Editing an antibody Fv against a GIY-YIG domain protein

The target is a GIY-YIG domain-containing protein from the Patescibacteria group. The site combines one face of a helix with neighbouring strand and loop residues.

Target sequence: MEGCVYILNTANGNKYIGSTINIERRYNEHAAGKVFSTKNKLPVTLIAFRKFSDVREAAMWEKKYKRSHGQLERDLKKGILVLTPQSKLRPDALPAGQSPLGGARP

Starting Fv: VH: QVQLQQPGAELVKPGASVKLSCKASGYIFADSKIHWVKQRPGRGLEWIGRINILFETIKYNEKFKSKATLTVDKPSSTAYMQLSSLTSEDSAVYYCARSEMNPFSGIDYWGQGTTLTVSS VL: QAVVTQESALTTSPGETVTLTCRSSTGAVTEDNSANWVQEKPDHLFTGLIGGTSNRFPGVPARFSGSLIGDKAALTITGAQTEDEAIYFCALEYDYVQVFGGGTKLTVL

The helix presents Ile23, Glu24, Arg25, Tyr27, Asn28, Ala31 and Ala32, with Lys34 in the loop just beyond. Leu46, Phe49 and Lys51 are strand residues, and Leu83 through Gln86 lie in another loop. Binder residues always carry HC (heavy chain) or LC (light chain), and unprefixed residues are the target's. Numbering is sequential along each chain and follows no antibody scheme. All structures and binding outcomes here are computed, not measured. Each step starts from the best design so far, called the baseline.

1. In the presence of HC Ile28Arg and HC Phe55Ile, predicted binding appears greatly diminished. In the baseline, HC Ile28 in CDR-H1 rests against Pro85. HC Phe55 in CDR-H2 lies among Ile23, Glu24, Tyr27, Leu46 and Phe49 and makes a backbone hydrogen bond to Lys51. The variant cannot be placed reliably, so its contacts are unknown. A short, branched isoleucine may fail to replace the ring, and arginine may suit the proline poorly, but the effects are not separated. Both edits are dropped.

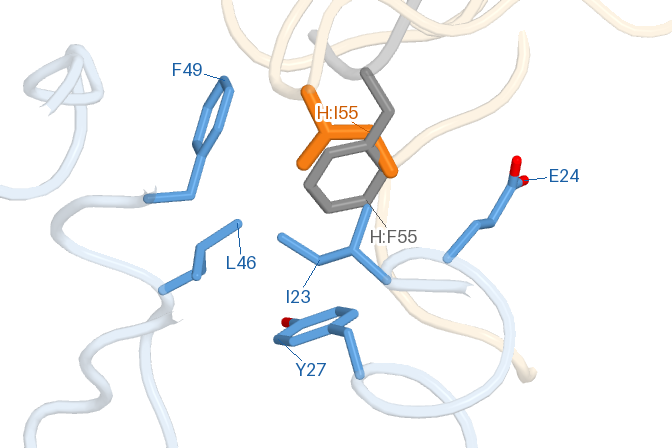
HC Phe55Ile beside Ile23, Glu24, Tyr27, Leu46 and Phe49, with the old side chain gray, the new one orange and target residues blue. Each close-up shows one of several predicted models, with close polar atoms joined by dashes; the text goes by what most predictions agree on, which may be fewer bonds.

2. The mutant with HC Ile28Val and LC Tyr96Arg is classed as affinity-reducing in the prediction. Valine keeps the Pro85 contact. In CDR-L3, LC Tyr96 lies against Arg25, whereas the arginine forms a salt bridge with Glu24. The backbone bond from HC Phe55 to Lys51 also disappears. The new charge pair apparently does not make up for these changes, though either edit could be responsible. The baseline stays.

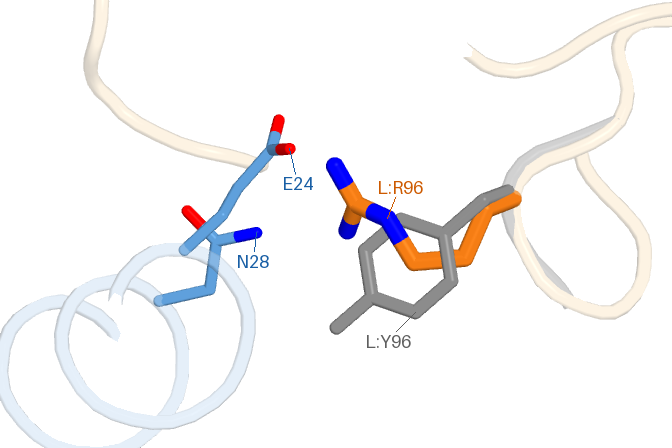
LC Tyr96Arg with Glu24 and Asn28, the old binder overlaid on the new pose.

3. Modelled binding after HC Glu56Asp and LC Gln98Arg is on par with that of the baseline. These positions lie in CDR-H2 and CDR-L3, yet neither holds a consistent target contact before or after. That probably explains why a shorter acid and an added positive charge pass with little effect. Neither is kept.

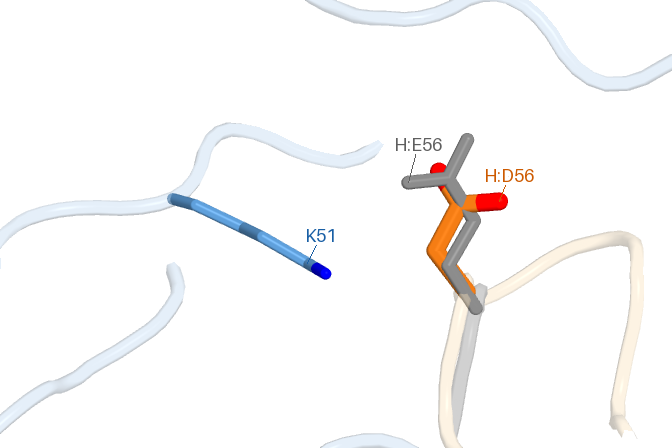
HC Glu56Asp shown with Lys51.

4. Relative to the baseline, HC Ala30Gly leaves predicted affinity about level. This CDR-H1 residue only grazes Pro85, with or without its methyl group. Its neighbour HC Asp31 loses a hydrogen bond to Gln86, which suggests that this bond contributes little. The alanine stays.

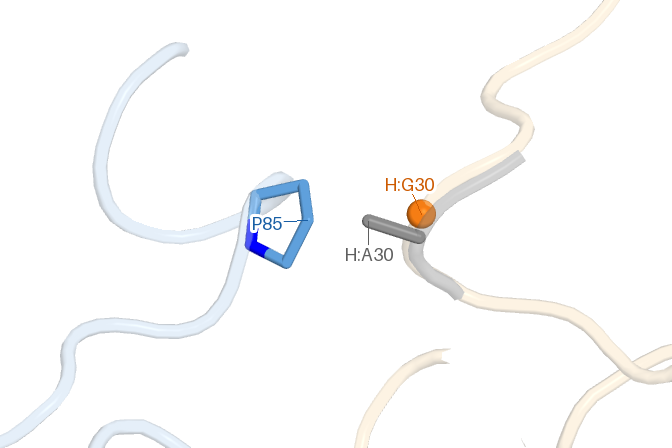
HC Ala30Gly next to Pro85.

5. With HC Phe55Leu present, computed binding appears diminished. Leucine retains the contacts with Ile23 and Glu24 and the backbone bond to Lys51, but no longer reaches Tyr27, Leu46 or Phe49. Nearby, HC Leu54 trades Phe49 for Leu46, and HC Glu56 gains a backbone bond to Lys51. Because this is a single edit, it is informative: hydrophobicity alone seems insufficient here. The broad, flat ring probably spans the helix and strand residues in a way leucine cannot. Phenylalanine is retained.

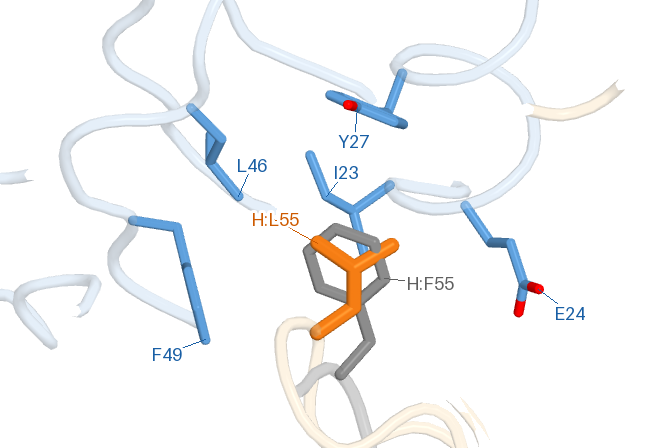
HC Phe55Leu with Ile23, Glu24, Tyr27, Leu46 and Phe49.

6. The combination of HC Leu54Ile, HC Phe55Asp and LC Tyr96Phe is predicted to be strongly affinity-reducing. No dependable complex emerges. In the baseline, HC Leu54 contacts Phe49 and Thr84 right beside HC Phe55. Putting a carboxylate into that largely nonpolar patch is a plausible cause, since burying a charge means stripping away its water. The altered branching at HC 54 and the missing hydroxyl at LC 96 cannot be judged separately. All are discarded.

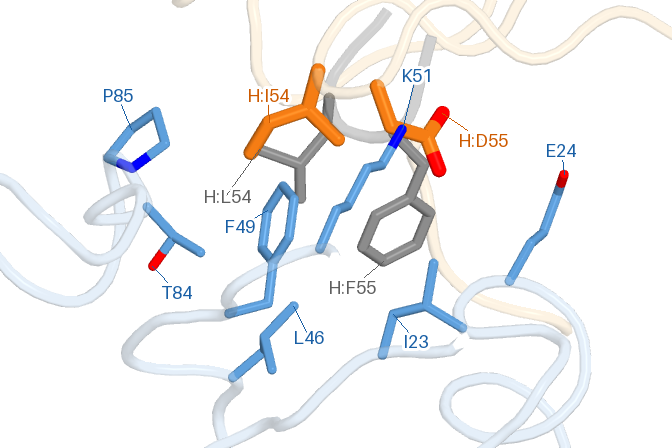
HC Phe55Asp and HC Leu54Ile overlaid on the earlier pose, with Ile23, Glu24, Leu46, Phe49 and Thr84 among the residues drawn.

7. Expected binding after HC Arg50Leu, HC Asn52Pro and HC Phe55Leu is far worse than the baseline's. HC Arg50 normally forms a salt bridge with Glu24, and HC Asn52 hydrogen bonds to the same residue. Neither replacement can make those bonds, and proline may also distort CDR-H2. These changes come on top of a leucine already unfavourable alone, but with no trustworthy pose the explanation remains an inference. The baseline is unchanged.

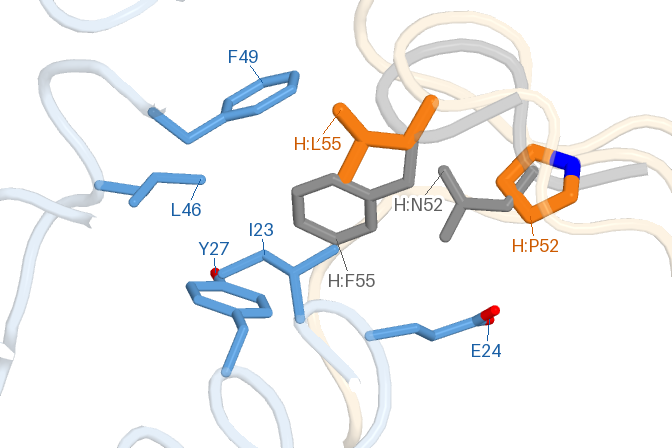
HC Phe55Leu and HC Asn52Pro placed on the earlier pose near Ile23, Glu24, Tyr27, Leu46 and Phe49.

8. Against the baseline, HC Arg50Lys, HC Phe55Tyr and HC Phe104Val sharply lower predicted affinity. The variant finds no convincing position on the target. Lysine keeps the charge facing Glu24 but changes its geometry, tyrosine brings a hydroxyl to the nonpolar patch, and valine removes a CDR-H3 ring that rests on Ala32. Any of these could matter, including the conservative-looking swaps. None carries forward.

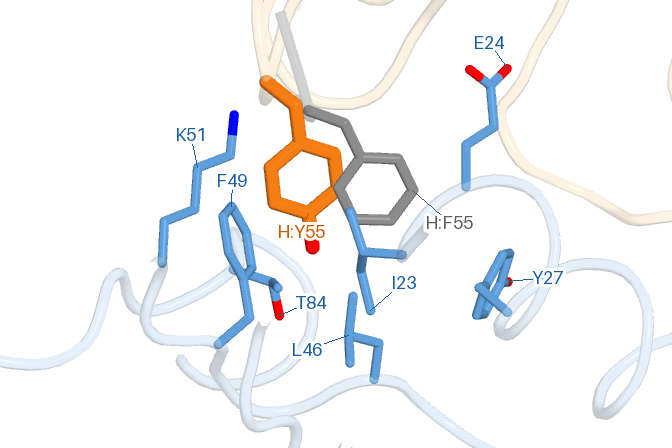
HC Phe55Tyr superposed on the earlier pose with Ile23, Glu24, Tyr27, Leu46, Phe49, Lys51 and Thr84.

9. In the presence of HC Asn102Lys, modelled binding appears enhanced. Neither side chain at this CDR-H3 position makes a stable target contact, and HC Phe104 actually loses its packing on Ala32. The contacts do not explain the gain. This variant becomes the baseline.

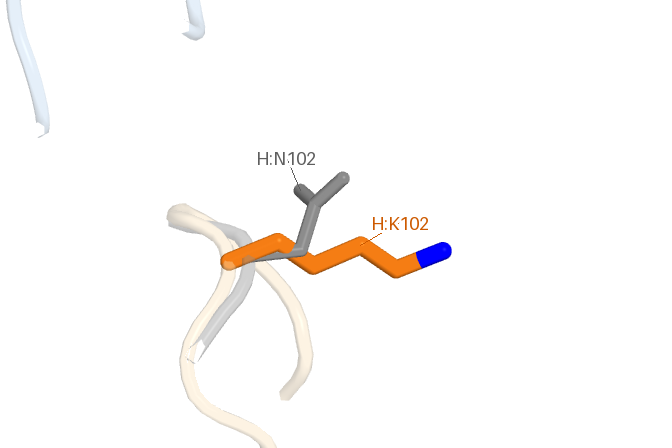
HC Asn102Lys, with no target residue near enough to draw.

10. The HC Asp31Ile mutant is classed as affinity-reducing by the computation. In the current baseline the aspartate lies against Pro85, while isoleucine contacts both Pro85 and Gln86. Touching more of the target therefore does not ensure a better result. One possibility is that this CDR-H1 position stays partly exposed to water and suits a polar side chain. The edit is dropped.

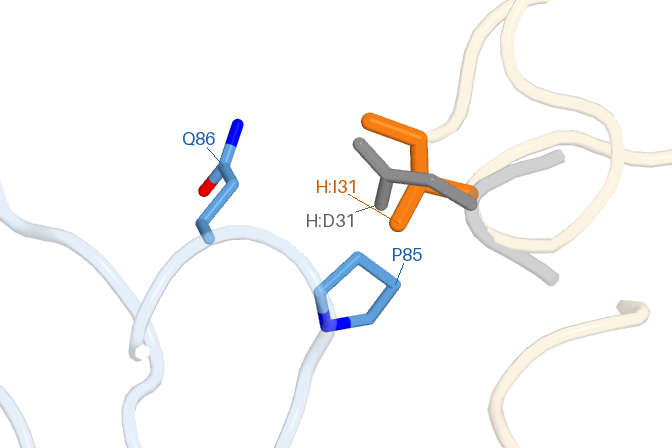
HC Asp31Ile beside Pro85 and Gln86.

11. Predicted binding after HC Lys102Gly and HC Phe104Tyr is better than that of the baseline. Neither position had a steady contact beforehand. Now the tyrosine hydrogen bonds to Lys34 and the glycine brushes Tyr27 and Asn28. HC Pro103 also gains Ala32, and LC Tyr96 gains Glu24. Glycine may let CDR-H3 settle closer to the helix while the hydroxyl provides a polar partner at its end. The credit belongs to the pair, and both enter the baseline.

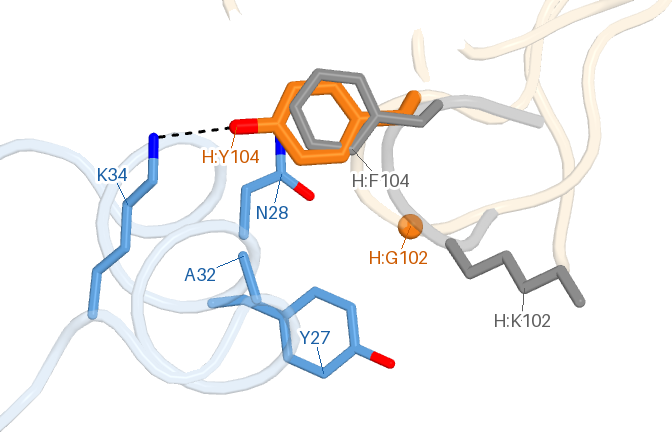
HC Phe104Tyr and HC Lys102Gly with Tyr27, Asn28, Ala32 and Lys34.

12. Compared with the baseline, HC Asp31Asn, HC Phe55Tyr and HC Pro103Lys greatly lower computed affinity. The pose is too uncertain to give new contacts. HC Pro103 had fitted against Asn28, Ala31 and Ala32, a surface that plausibly suits a compact ring better than a long, charged chain. Tyrosine at HC 55 again accompanies a large loss, but neither it nor the other edits are isolated. All are set aside.

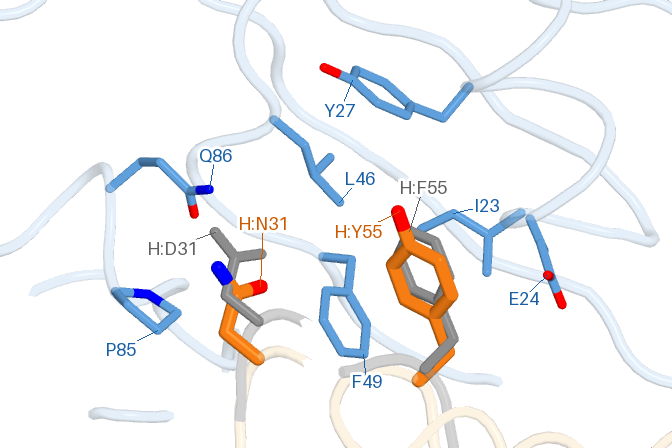
HC Phe55Tyr and HC Asp31Asn with Ile23, Glu24, Tyr27, Leu46, Phe49, Pro85 and Gln86.

13. With HC Asp31Glu, HC Asn52His and HC Glu100Lys present, predicted binding appears enhanced. The longer glutamate keeps Pro85, adds packing on Gln86 and hydrogen bonds to that residue's backbone, while HC Ala30 settles against Pro85. Histidine stays against Glu24 but lacks the asparagine's hydrogen bond. The charge reversal at HC 100 in CDR-H3 involves no lasting target contact. Better reach toward the target loop may help, although no single edit can claim the gain. All three are kept.

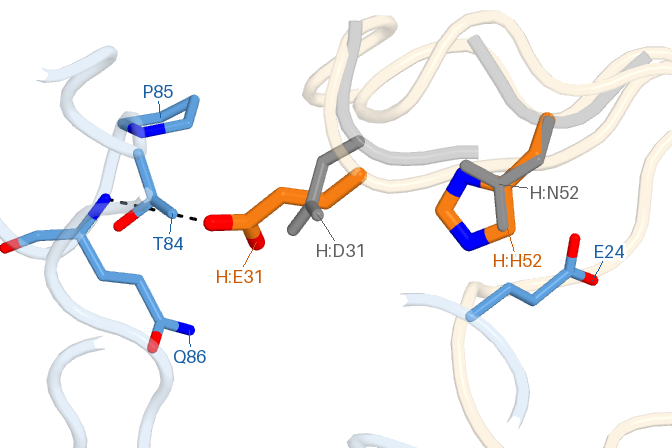
HC Asp31Glu and HC Asn52His with Glu24, Thr84, Pro85 and Gln86.

14. The mutant carrying HC Leu54Phe and HC Tyr104Phe is modelled as strongly affinity-reducing. The new ring at HC 54 keeps Phe49 and Thr84 and adds Leu46, Val82 and Leu83, and HC Met101 gains Leu46. Meanwhile, HC 104 loses its bond to Lys34 and only skims Ala32, which HC Pro103 no longer contacts. The lost hydroxyl, crowding by the larger ring, or both may outweigh the extra packing. Neither edit is adopted.

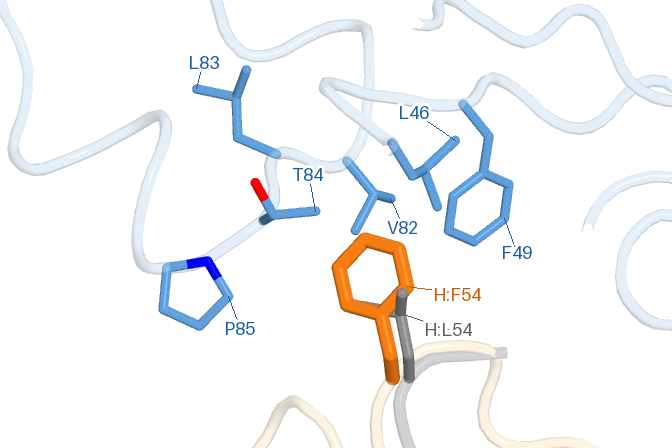
HC Leu54Phe among Leu46, Phe49, Val82, Leu83, Thr84 and Pro85.

15. Binding after HC Phe55Glu and LC Asp32Asn is expected to be far worse than the baseline's. No reliable pose is found. Once more an acid replaces the ring on the nonpolar patch, and this time CDR-L1 also gives up the charge behind its salt bridge to Lys34. Both are reasonable suspects. The baseline stands.

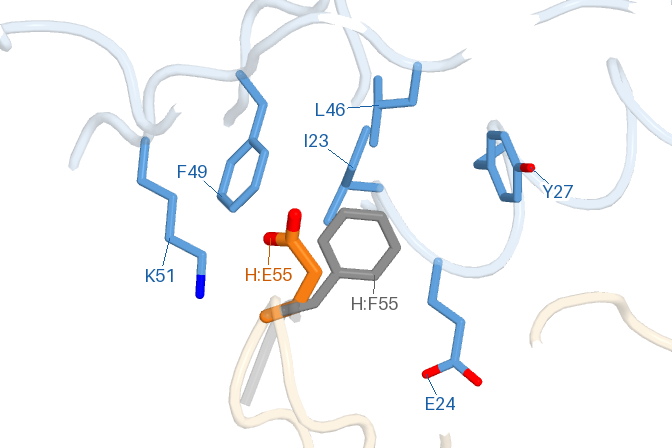
HC Phe55Glu laid over the earlier pose with Ile23, Glu24, Tyr27, Leu46, Phe49 and Lys51.

16. Relative to the baseline, HC Glu31Lys and HC Thr57Leu raise predicted affinity. Lysine lies against Thr84, giving up the glutamate's contacts with Pro85 and Gln86, including the hydrogen bond. In CDR-H2, leucine exchanges threonine's hydrogen bond to Glu24 for glancing contact with Ile23 and Glu24. Those bonds thus seem dispensable here, but the contacts do not reveal why the pair helps. Both edits carry forward.

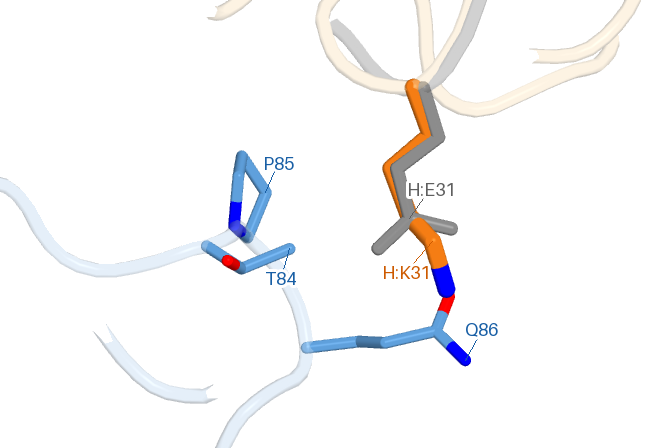
HC Glu31Lys beside Thr84, Pro85 and Gln86.

17. In the presence of HC Phe55Trp, HC Pro103Arg and LC Tyr96Gly, computed binding appears greatly diminished. The complex cannot be modelled with confidence. Tryptophan may be too bulky for the space phenylalanine fills, arginine replaces the compact proline on the helix, and glycine removes the ring lying against Glu24 and Arg25. Their separate costs are unknown, and none is kept.

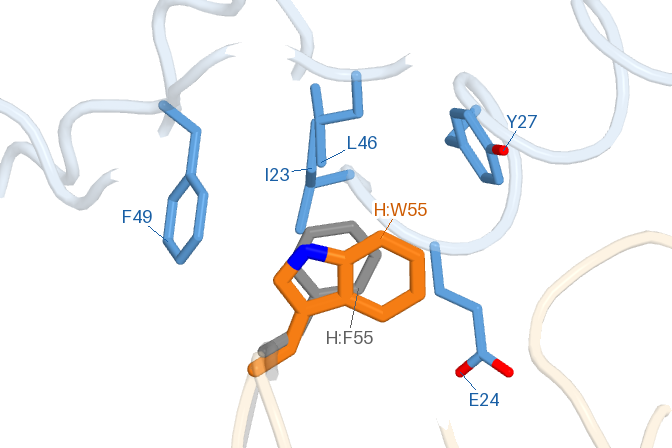
HC Phe55Trp overlaid on the earlier pose with Ile23, Glu24, Tyr27, Leu46 and Phe49.

The best design overall comes from step 16. It differs from the start by HC Asp31Lys, HC Asn52His, HC Thr57Leu, HC Glu100Lys, HC Asn102Gly and HC Phe104Tyr, with the LC unchanged. Its interface is confidently modelled, and its predicted binding is far better than that of the starting Fv.

Final Fv: VH: QVQLQQPGAELVKPGASVKLSCKASGYIFAKSKIHWVKQRPGRGLEWIGRIHILFELIKYNEKFKSKATLTVDKPSSTAYMQLSSLTSEDSAVYYCARSKMGPYSGIDYWGQGTTLTVSS VL: QAVVTQESALTTSPGETVTLTCRSSTGAVTEDNSANWVQEKPDHLFTGLIGGTSNRFPGVPARFSGSLIGDKAALTITGAQTEDEAIYFCALEYDYVQVFGGGTKLTVL

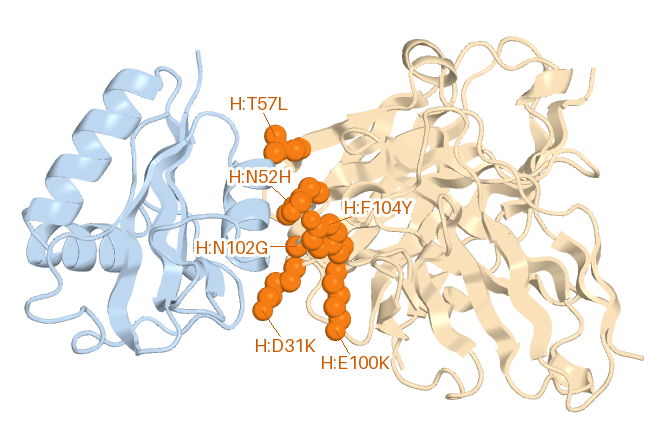
The whole final complex, with the target pale blue, the binder pale orange and side chains that differ from the start as orange spheres.

So what does this target want? The predictions favor phenylalanine at HC 55, bridging the helix and strand residues, with HC Leu54 beside it on Phe49 and Thr84. They also favor a CDR-H3 that follows the helix closely, with HC Met101 on Tyr27, a small HC Gly102, a compact HC Pro103 and HC Tyr104 bonding to Lys34. The best design keeps complementary charges, pairing HC Arg50 with Glu24, LC Asp95 with Arg25 and LC Asp32 with Lys34, along with the aromatic LC Tyr96, though none of these is tested alone. At HC 31, long polar side chains of either charge appear in improved designs.

The predictions argue most consistently against replacing HC Phe55. Leucine is worse by itself, and every combination that alters this position is far worse. They also disfavor isoleucine at HC 31 and combinations that put a long cation at HC 103, or that enlarge HC 54 while removing the HC 104 hydroxyl. They favor preserving the hydrophobic core and varying the positions around it, without assuming that an extra contact is an improvement.